The target is an antibiotic biosynthesis monooxygenase from Undibacterium, or possibly one domain of it. The site occupied by the binder, an antibody Fv, spans a helical surface and the neighbouring strands, where hydrophobic side chains lie among polar groups.

Target sequence: MFASGYYMTAELRIKDETRVDETLAALLKLASITRTEPGCRLFMLHQDVIDKQHLFLWEGWDNESALATHLAAPHTQTYFALDLTEVLLNVGTAALL

Starting Fv: VH: QVQLVESGGGVVQPGRSLRLSCAASGFTFSDYGMHWVRQAPGKGLEWVALIMSDGGQKYYADSVKGRFTISRDNSKNTVYLQVNTLRAEDTALYYCARGRSGRYLNSAFILDYWGQGTLVTVSS VL: QSVLTQPPSVSAAPGQMVTISCSGSSSNIVVGAVSWYQHLPGTAPKLLIYDKKKRPSGIPDRFSGSKSGTSVTLGITGLQTGDEADYYCGTKDYFRQTLVFGGGTKLTVL

Predicted structure:
């Protein structure tokens, strides 16, 4: 269980149904690099078991500034430039302890 | 045809209150988030508030938080903005706008139809 | 606080092309669904482009959008006198769930 910090839940949609496997590979690569960031506590990618184009992203950060640093990072910007997914929603949350 | 008609603007003294209304037609109102956006004389657009389709989620610009309240009545196809403790800097043309989606928050921030606006002038 | 920066004005002759830039940050441009709005004098604002480059039904293809890094660009080709307007970029702030507009760009068609 994670202590206080800044958490993010996001839902993504893979834009092209013919590129699902390519998109998952790119996202798993992003996730593996992201987990090496000093301020990253959690970065988990889950796929909807029915709608394979629908993804959930579960993130944990030391604080909001750590997430802002991640958004500016080259690996993050490279992923978004591929234009493979749409962010459907994102909600910042705090742990209730 | 989507139509949004704002009303309730006028000339008021500082510290007073007004209630702005936006009557919607031509779409299923309860499926969409609704916004207020204002434009002060000679200035650009400034977003004011959003209310999501079920009326449970509301979002405000920092400049109006605590003074303005957005609400909606889905049975009347109307969104409201209660503007309290008015200041000179609140003088603006107030537009009503529809969010493109009622389900996903990020699409709700795309304003696909706008009204003609209602003018609020705060003058001593 | 997120800021979207646009040039205050651009101008060109009928039939020519212009571009209007909108510069921001990773939290509002890179991950955000940027939209462009046209505001003709005396009328309601109108959505031109959403999600950086998509056109709503009824918007001619001489309006286009593109993205590079922390900037988006509106392109208008085949300029007409009726295109003379203010143009605003807008996007959702990733952290605050608020809408941010650029300062606007006045297009003059000479």
């Amino acid at each position: 269980m994670f202590a206080s910090g800044y958490y993010m839940t996001a839902e993504l949609r893979i834009k092209d149904e013919t590129r699902v496997d390519e998109t998952l590979a790119a996202l798993l690569k992003l996730a593996s690099i992201t987990r090496t960031e000093p301020g990253c506590r959690l970065f988990m990618l889950h796929q909807d078991v029915i709608d394979k184009q629908h993804l959930f992203l579960w993130e944990g950060w030391d604080n909001e500034s750590a997430l802002a640093t991640h958004l500016a990072a080259p690996h993050t910007q490279t992923y978004f430039a591929l234009d493979l997914t749409e962010v459907l929603l994102n909600v910042g949350t705090a742990a209730l302890l | 045809q989507v139509q949004l008609v704002e009303s309730g603007g006028g000339v008021v003294q500082p510290g007073r209150s007004l209630r702005l209304s936006c009557a919607a037609s031509g779409f299923t109102f309860s499926d969409y988030g609704m916004h207020w956006v204002r434009q002060a004389p000679g200035k650009g657009l400034e977003w004011v508030a959003l209310i999501m389709s079920d009326g449970g989620q509301k979002y405000y610009a920092d400049s109006v938080k605590g003074r303005f309240t957005i609400s909606r009545d889905n049975s009347k196809n109307t969104v409201y903005l209660q503007v309290n403790t008015l200041r000179a800097e609140d003088t603006a043309l107030y537009y009503c706008a529809r969010g493109r989606s009622g389900r996903y928050l990020n699409s709700a921030f795309i304003l696909d139809y706008w009204g003609q606006g209602t003018l609020v002038t705060v003058s001593s | 606080q997120s800021v979207l920066t646009q040039p205050p004005s651009v101008s060109a002759a009928p039939g020519q092309m212009v571009t209007i830039s909108c510069s921001g940050s990773s939290s509002n441009i890179v991950v955000g669904a940027v939209s462009w709005y046209q505001h003709l004098p005396g009328t309601a604002p109108k959505l031109l482009i959403y999600d950086k480059k998509k056109r709503p039904s009824g918007i001619p293809d001489r309006f286009s959008g593109s993205k590079s890094g922390t900037s988006v660009t509106l392109g208008i080709t085949g300029l007409q006198t009726g295109d003379e307007a203010d143009y605003y970029c807008g996007t959702k702030d990733y952290f605050r769930q608020t809408l941010v507009f650029g300062g606007g760009t006045k297009l003059t068609v000479l």

Binder residues carry the prefix H: or L: for the heavy or light chain and are numbered sequentially along each chain, while unprefixed residues belong to the target. Each design is made from the best one so far, called the parent. All structures are computer models, and effects on binding are predicted from their interfaces rather than measured.

The first design changes L:Val30 to Gly in CDR-L1, where the valine rests against the helical residues Gln77 and Phe80. The binder bearing this mutation is predicted to engage the target far less tightly than the parent does. No reliable bound arrangement emerges, perhaps because this parent cannot afford the lost packing or the added flexibility of glycine.

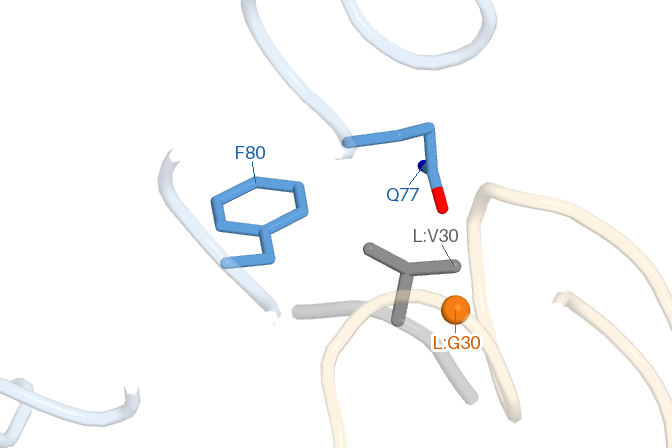
L:Val30 to Gly beside Gln77 and Phe80, with the old side chain in gray, the new residue in orange and the target residues in blue. The close-ups each come from a single predicted structure, whose polar contacts are dashed; the description keeps to bonds found in a majority of the models.

The next mutation is L:Ala33 to Lys, at a CDR-L1 position with no consistent target contact. Engineered into the parent, it is predicted to leave binding about the same. The lysine reaches Glu86 and forms a salt bridge, but L:Lys92 loses its hydrogen bond to Asn90. Gain and loss may cancel, and the alanine stays.

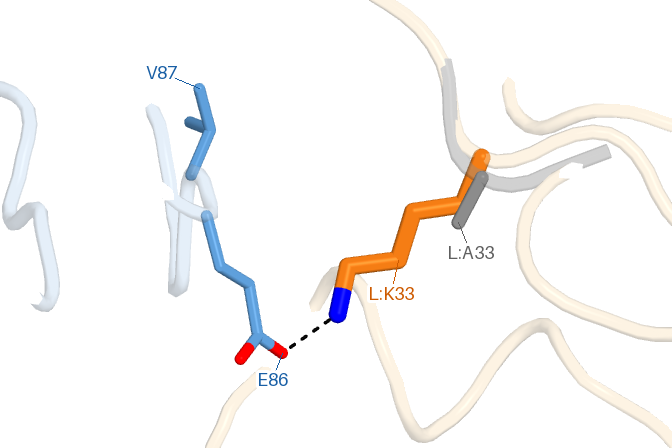
L:Ala33 to Lys, shown with Glu86 and Val87.

In CDR-H3, H:Leu105 to Val shortens a side chain that only grazes Leu88 and Leu89. In this variant, the computed interaction is essentially preserved. The valine settles against Leu89, apparently too modest a gain to matter, and the parent is retained.

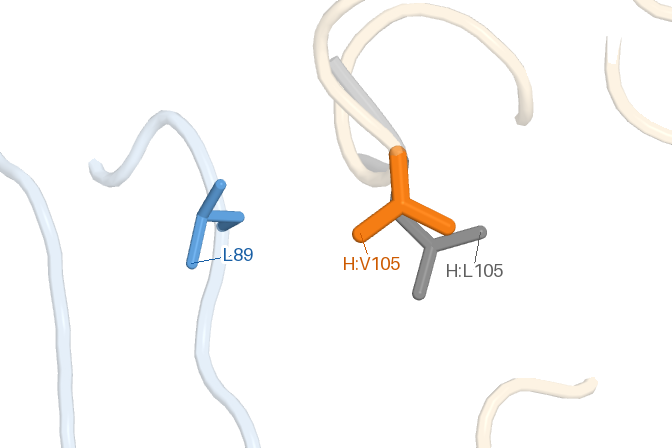
H:Leu105 to Val, shown with Leu89.

L:Tyr94 to Gln alters a CDR-L3 residue that lies against Met8, Leu71 and Asn90 and hydrogen-bonds to Asn90 through its backbone. Should this mutation be made, recognition of the target is expected to deteriorate sharply. The variant cannot be placed with confidence, suggesting that a flexible amide is a poor substitute for the broad ring.

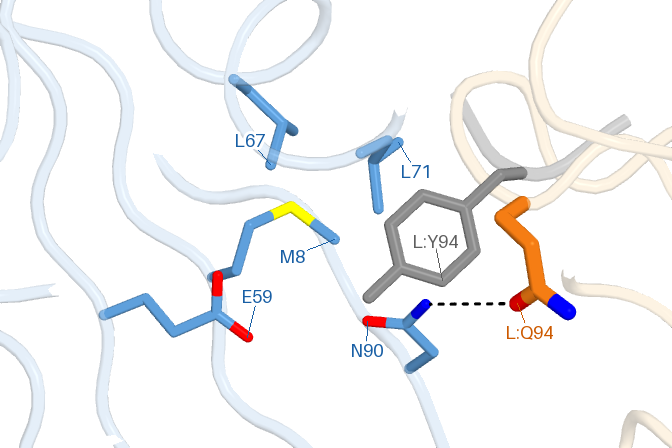
L:Tyr94 to Gln among Met8, Glu59, Leu67, Leu71 and Asn90.

Another CDR-L3 design combines L:Phe95 to His with L:Gln97 to Ile. The phenylalanine contacts Tyr6, Glu64, Leu67, Ala68 and Leu71, while the glutamine hydrogen-bonds to the backbone of Asn90. The binder bearing both is predicted to engage the target much less tightly than the parent. Its placement is uncertain, and either the more polar ring or the missing amide could be responsible.

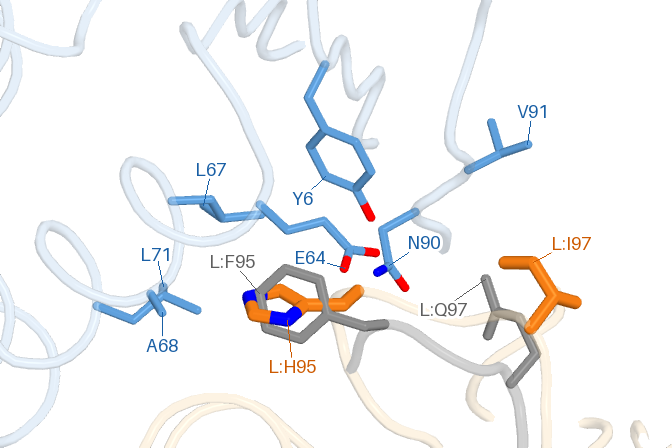
L:Phe95 to His and L:Gln97 to Ile, with Tyr6, Glu64, Leu67, Leu71 and Asn90.

L:Tyr94 to Thr puts a small, branched alcohol in place of the ring that meets Met8, Leu71 and Asn90. Introduced into the parent, it greatly loosens predicted binding. No dependable complex results; threonine retains a hydroxyl but probably cannot reach the surface that tyrosine covers.

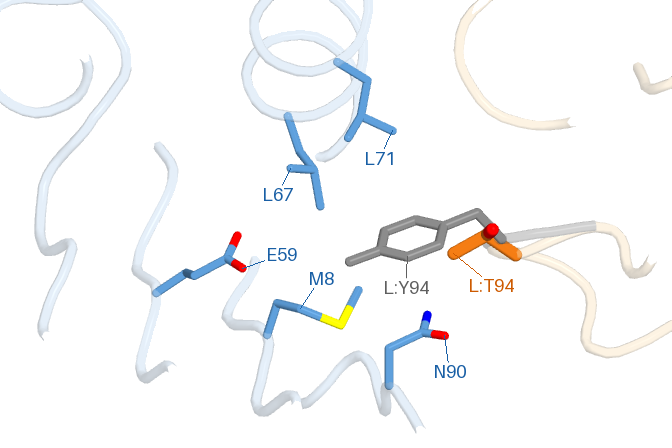
L:Tyr94 to Thr, laid onto the parent's pose, with Met8, Glu59, Leu67, Leu71 and Asn90.

In CDR-L1, L:Ser26 to Tyr enlarges a residue that touches Leu71 and Ala72. In this variant, the modelled interaction is about as strong as before. The tyrosine lies against Gln77, and L:Val31 and L:Tyr94 gain contacts with Val87 and Leu67, respectively, but the salt bridge from L:Lys53 to Asp83 disappears. The exchange appears even, and serine is kept.

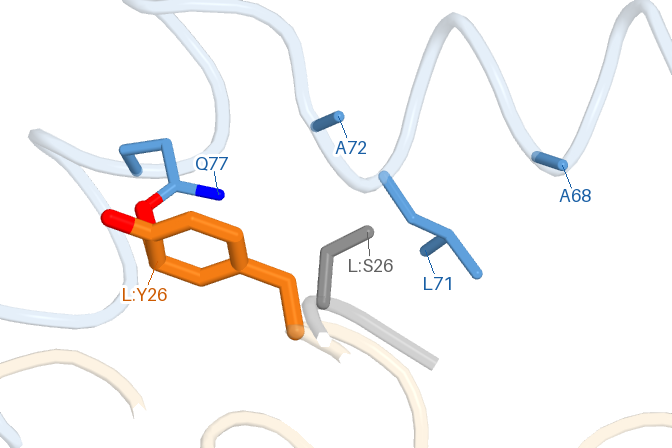
L:Ser26 to Tyr near Ala68, Leu71, Ala72 and Gln77.

L:Tyr94 to Arg offers a long, positively charged side chain where the ring contacts Met8, Leu71 and Asn90. Should it be made, recognition is predicted to deteriorate severely. The model finds no convincing binding mode. Length alone seems insufficient, and a charge is probably costly to bury beside methionine and leucine.

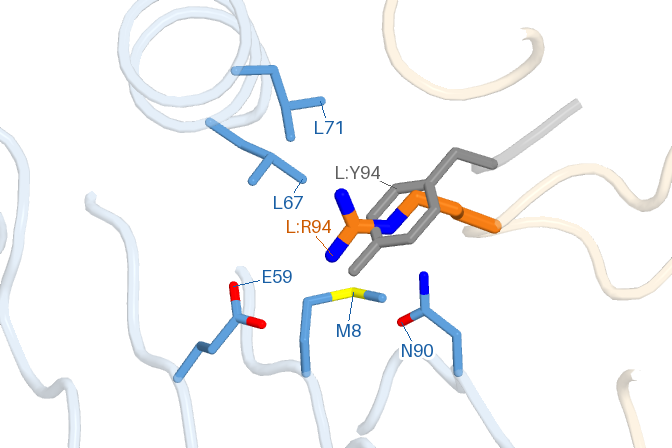
L:Tyr94 to Arg among Met8, Glu59, Leu67, Leu71 and Asn90.

H:Tyr104 to Asn replaces the CDR-H3 ring that covers the strand residues Leu88 and Leu89. The binder bearing it is predicted to hold the target far less tightly than the parent. Asparagine retains only the Leu88 contact, and although H:Leu105 now meets Leu89, H:Asn106 loses its main-chain hydrogen bond with Leu88. The ring may therefore both bury the leucines and align the loop with the strand.

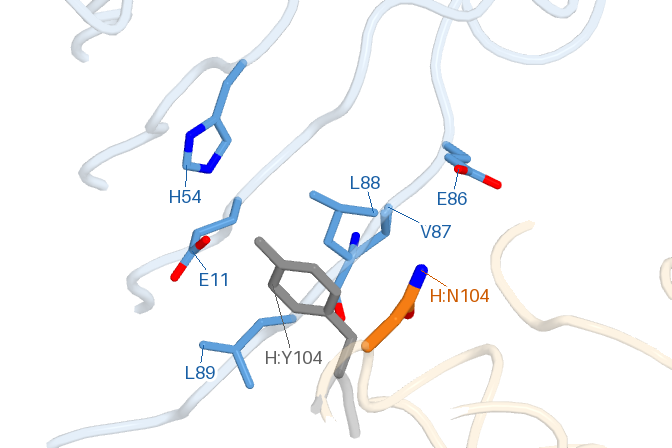
H:Tyr104 to Asn, with Glu11, His54, Glu86, Val87, Leu88 and Leu89.

L:Asp93 to Glu lengthens an acidic CDR-L3 residue that makes no sustained contact with the target. Engineered into the parent, the mutation tightens predicted binding. The glutamate also has no steady partner on the target. Elsewhere, L:Ser26 gains a hydrogen bond to Gln77 and L:Lys67 to the backbone of Phe80, while L:Ser26 leaves Leu71 and L:Lys92 loses its bond to Asn90. The effect is presumably indirect, and this design becomes the parent.

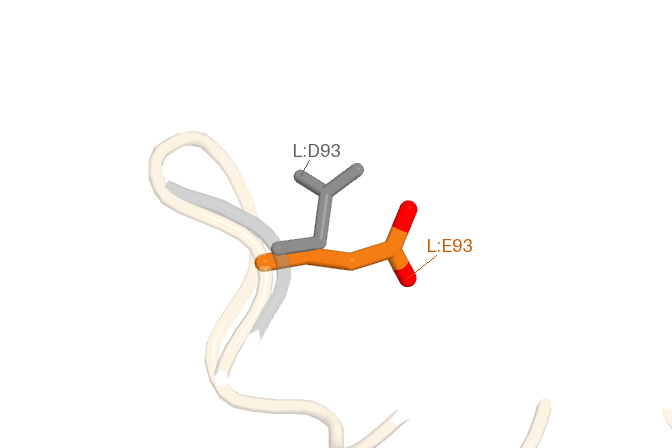
L:Asp93 to Glu, with no target residue near enough to draw.

Next door, L:Lys92 to His changes a residue that now only brushes Asn90. In this variant, the computed interaction is greatly weakened. No trustworthy pose is found, which so light a contact does not explain; the lysine may help to organise CDR-L3.

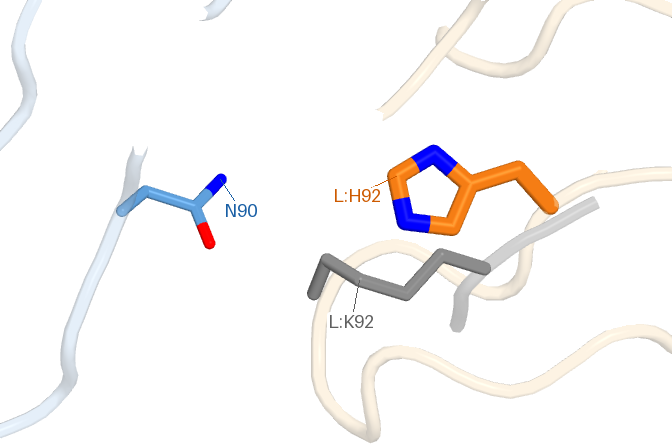
L:Lys92 to His, shown with Asn90.

L:Phe95 to Val places a smaller hydrophobic group where the ring meets Tyr6, Glu64, Leu67, Ala68 and Leu71. Should this mutation be made, recognition is expected to deteriorate. Valine still touches Glu64 and Leu67, and its backbone hydrogen-bonds to Tyr6, but it misses Ala68 and Leu71. Contacts also shift elsewhere, though reduced coverage of the helix is a likely cause.

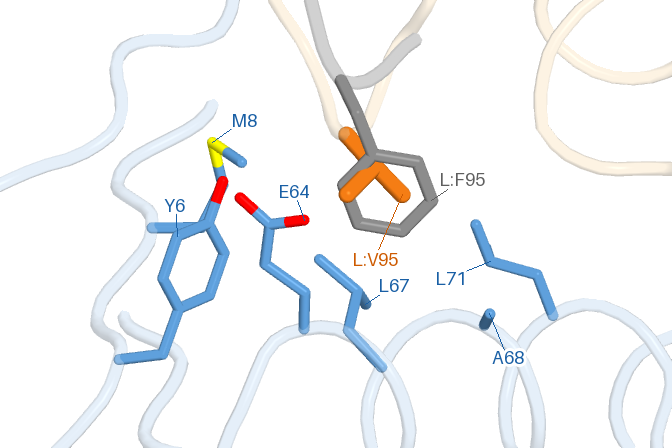
L:Phe95 to Val among Tyr6, Met8, Glu64, Leu67, Ala68 and Leu71.

The following design pairs L:Asp51 to Glu, at a CDR-L2 residue salt-bridged to Lys15, with L:Phe95 to Trp, at the ring lying against Tyr6 and the helix from Glu64 to Leu71. The binder bearing both is predicted to engage the target far less tightly than the parent. It has no well-defined position on the target. Either larger side chain might disturb a close fit, but their effects cannot be separated.

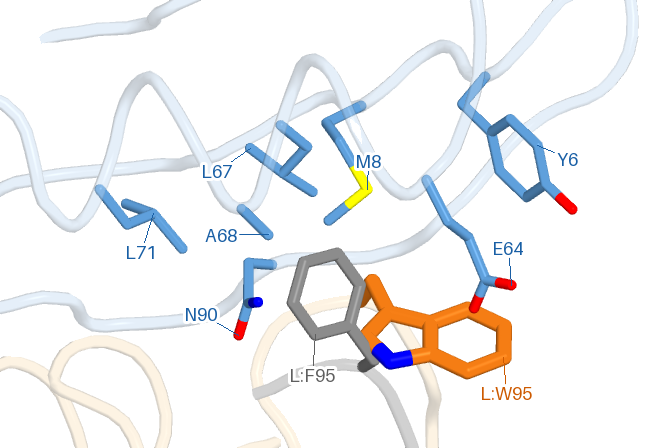
L:Phe95 to Trp, with Tyr6, Met8, Glu64, Leu67, Ala68, Leu71 and Asn90.

H:Leu105 to Ile is combined with L:Lys52 to Asn. The leucine skims Leu88 and Leu89, while the CDR-L2 lysine has no stable target contact. Engineered into the parent, the pair tightens predicted binding. Isoleucine sits against Leu89, and the asparagine finds no steady partner. L:Ser26 regains Leu71 and L:Lys92 its bond to Asn90, while the links from L:Asp51 to Lys15 and L:Lys67 to Phe80 lapse. Packing against Leu89 may help, but valine made that contact without benefit, so neither mutation can be credited alone. Both are carried forward.

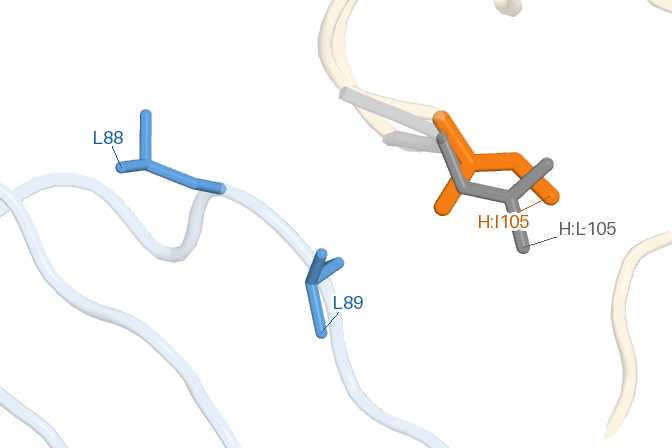
H:Leu105 to Ile beside Leu88 and Leu89.

H:Asn106 to Ile alters a CDR-H3 residue that hydrogen-bonds to the Val87 backbone and to Asn90, and meets Leu88 through both packing and a main-chain hydrogen bond. In this variant, the modelled interaction is weakened. The Leu88 contacts survive, but isoleucine cannot make the side-chain hydrogen bonds, which probably accounts for the loss.

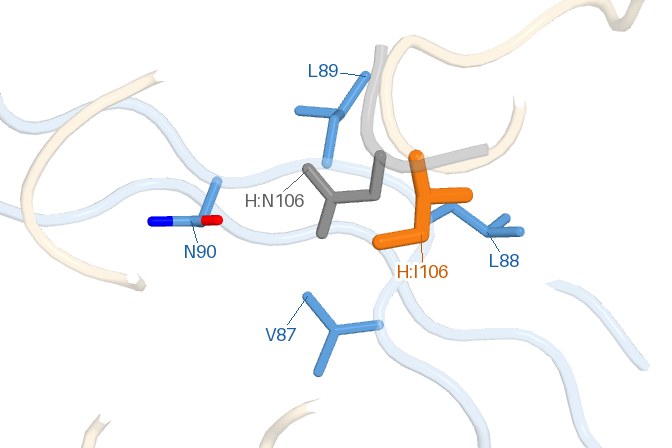
H:Asn106 to Ile along Val87, Leu88, Leu89 and Asn90.

L:Phe95 to Lys substitutes a flexible amine for the ring contacting Tyr6, Glu64, Leu67, Ala68 and Leu71. Should it be made, recognition is predicted to deteriorate markedly. No reliable complex is obtained. Despite the nearby Glu64, this patch seems to prefer a nonpolar surface to a complementary charge.

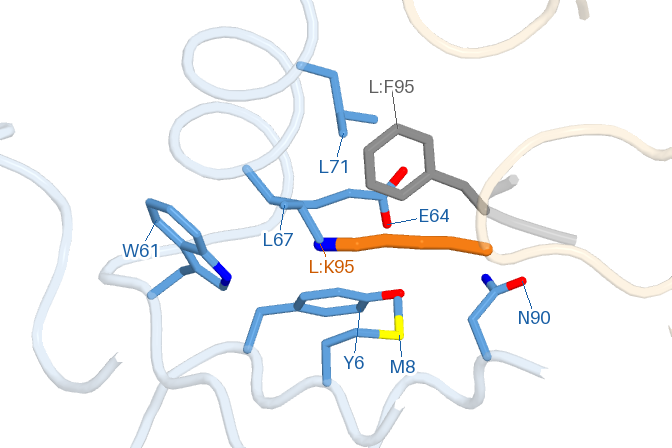
L:Phe95 to Lys, laid onto the parent's pose, with Tyr6, Trp61, Glu64, Leu67 and Leu71.

L:Val30 to Gly is now made in the current parent, where the valine still rests against Gln77 and Phe80. The binder bearing it is predicted to engage the target more tightly than the parent does. Glycine scarcely reaches Phe80, but the adjacent L:Val31 gains a contact with Leu71, suggesting that the loop settles differently. The mutation is kept. Its strongly unfavourable prediction in the starting Fv implies that the intervening mutations change what this position tolerates.

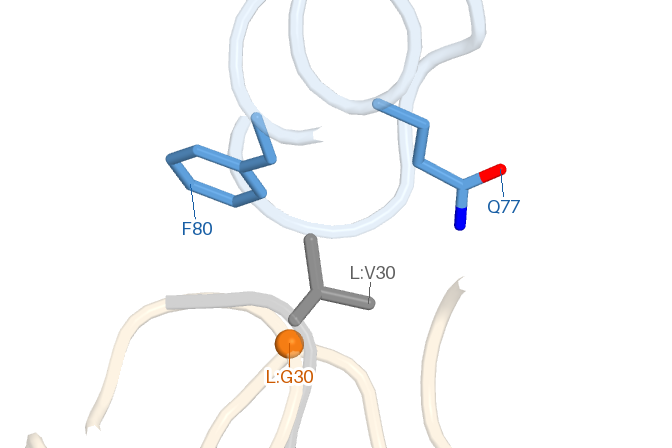
L:Val30 to Gly, shown with Gln77 and Phe80.

This last design is the best overall, carrying L:Asp93 to Glu, H:Leu105 to Ile, L:Lys52 to Asn and L:Val30 to Gly. It is predicted to bind far better than the starting Fv, and its interface is modelled with confidence.

Final Fv: VH: QVQLVESGGGVVQPGRSLRLSCAASGFTFSDYGMHWVRQAPGKGLEWVALIMSDGGQKYYADSVKGRFTISRDNSKNTVYLQVNTLRAEDTALYYCARGRSGRYINSAFILDYWGQGTLVTVSS VL: QSVLTQPPSVSAAPGQMVTISCSGSSSNIGVGAVSWYQHLPGTAPKLLIYDNKKRPSGIPDRFSGSKSGTSVTLGITGLQTGDEADYYCGTKEYFRQTLVFGGGTKLTVL

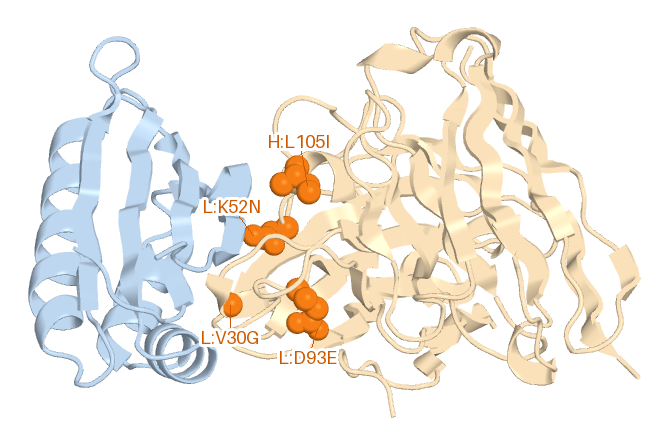
The final complex, with the target in pale blue, the binder in pale orange and the side chains that differ from the start as orange spheres.

The predictions favour a binder that covers this target's hydrophobic patches with aromatic rings: L:Tyr94 against Met8 and Leu71, L:Phe95 against Tyr6 and the helix around Leu67, and H:Tyr104 across Leu88 and Leu89. The smaller, polar or charged replacements tried at these positions all fare worse, as do histidine and tryptophan at L:95, although each of those is tested only alongside another mutation. Along the strand from Val87 to Asn90, the models favour hydrogen-bonding partners, namely an amide at H:Asn106, lysine over histidine at L:92 and, less certainly, L:Gln97.

Around this core, the final model places H:Ile105 on Leu89 and L:Val31 on Leu71 and Phe80, with salt bridges from L:Lys53 to Asp83 and L:Arg96 to Glu64. Adding a charge at L:33 or a ring at L:26 brings no predicted advantage. The computed gains come instead from modest changes, mostly beside the main contact residues, and these can depend on the surrounding sequence, as glycine at L:30 does. The predictions thus favour leaving the aromatic and hydrogen-bonding core intact while adjusting the loops that present it.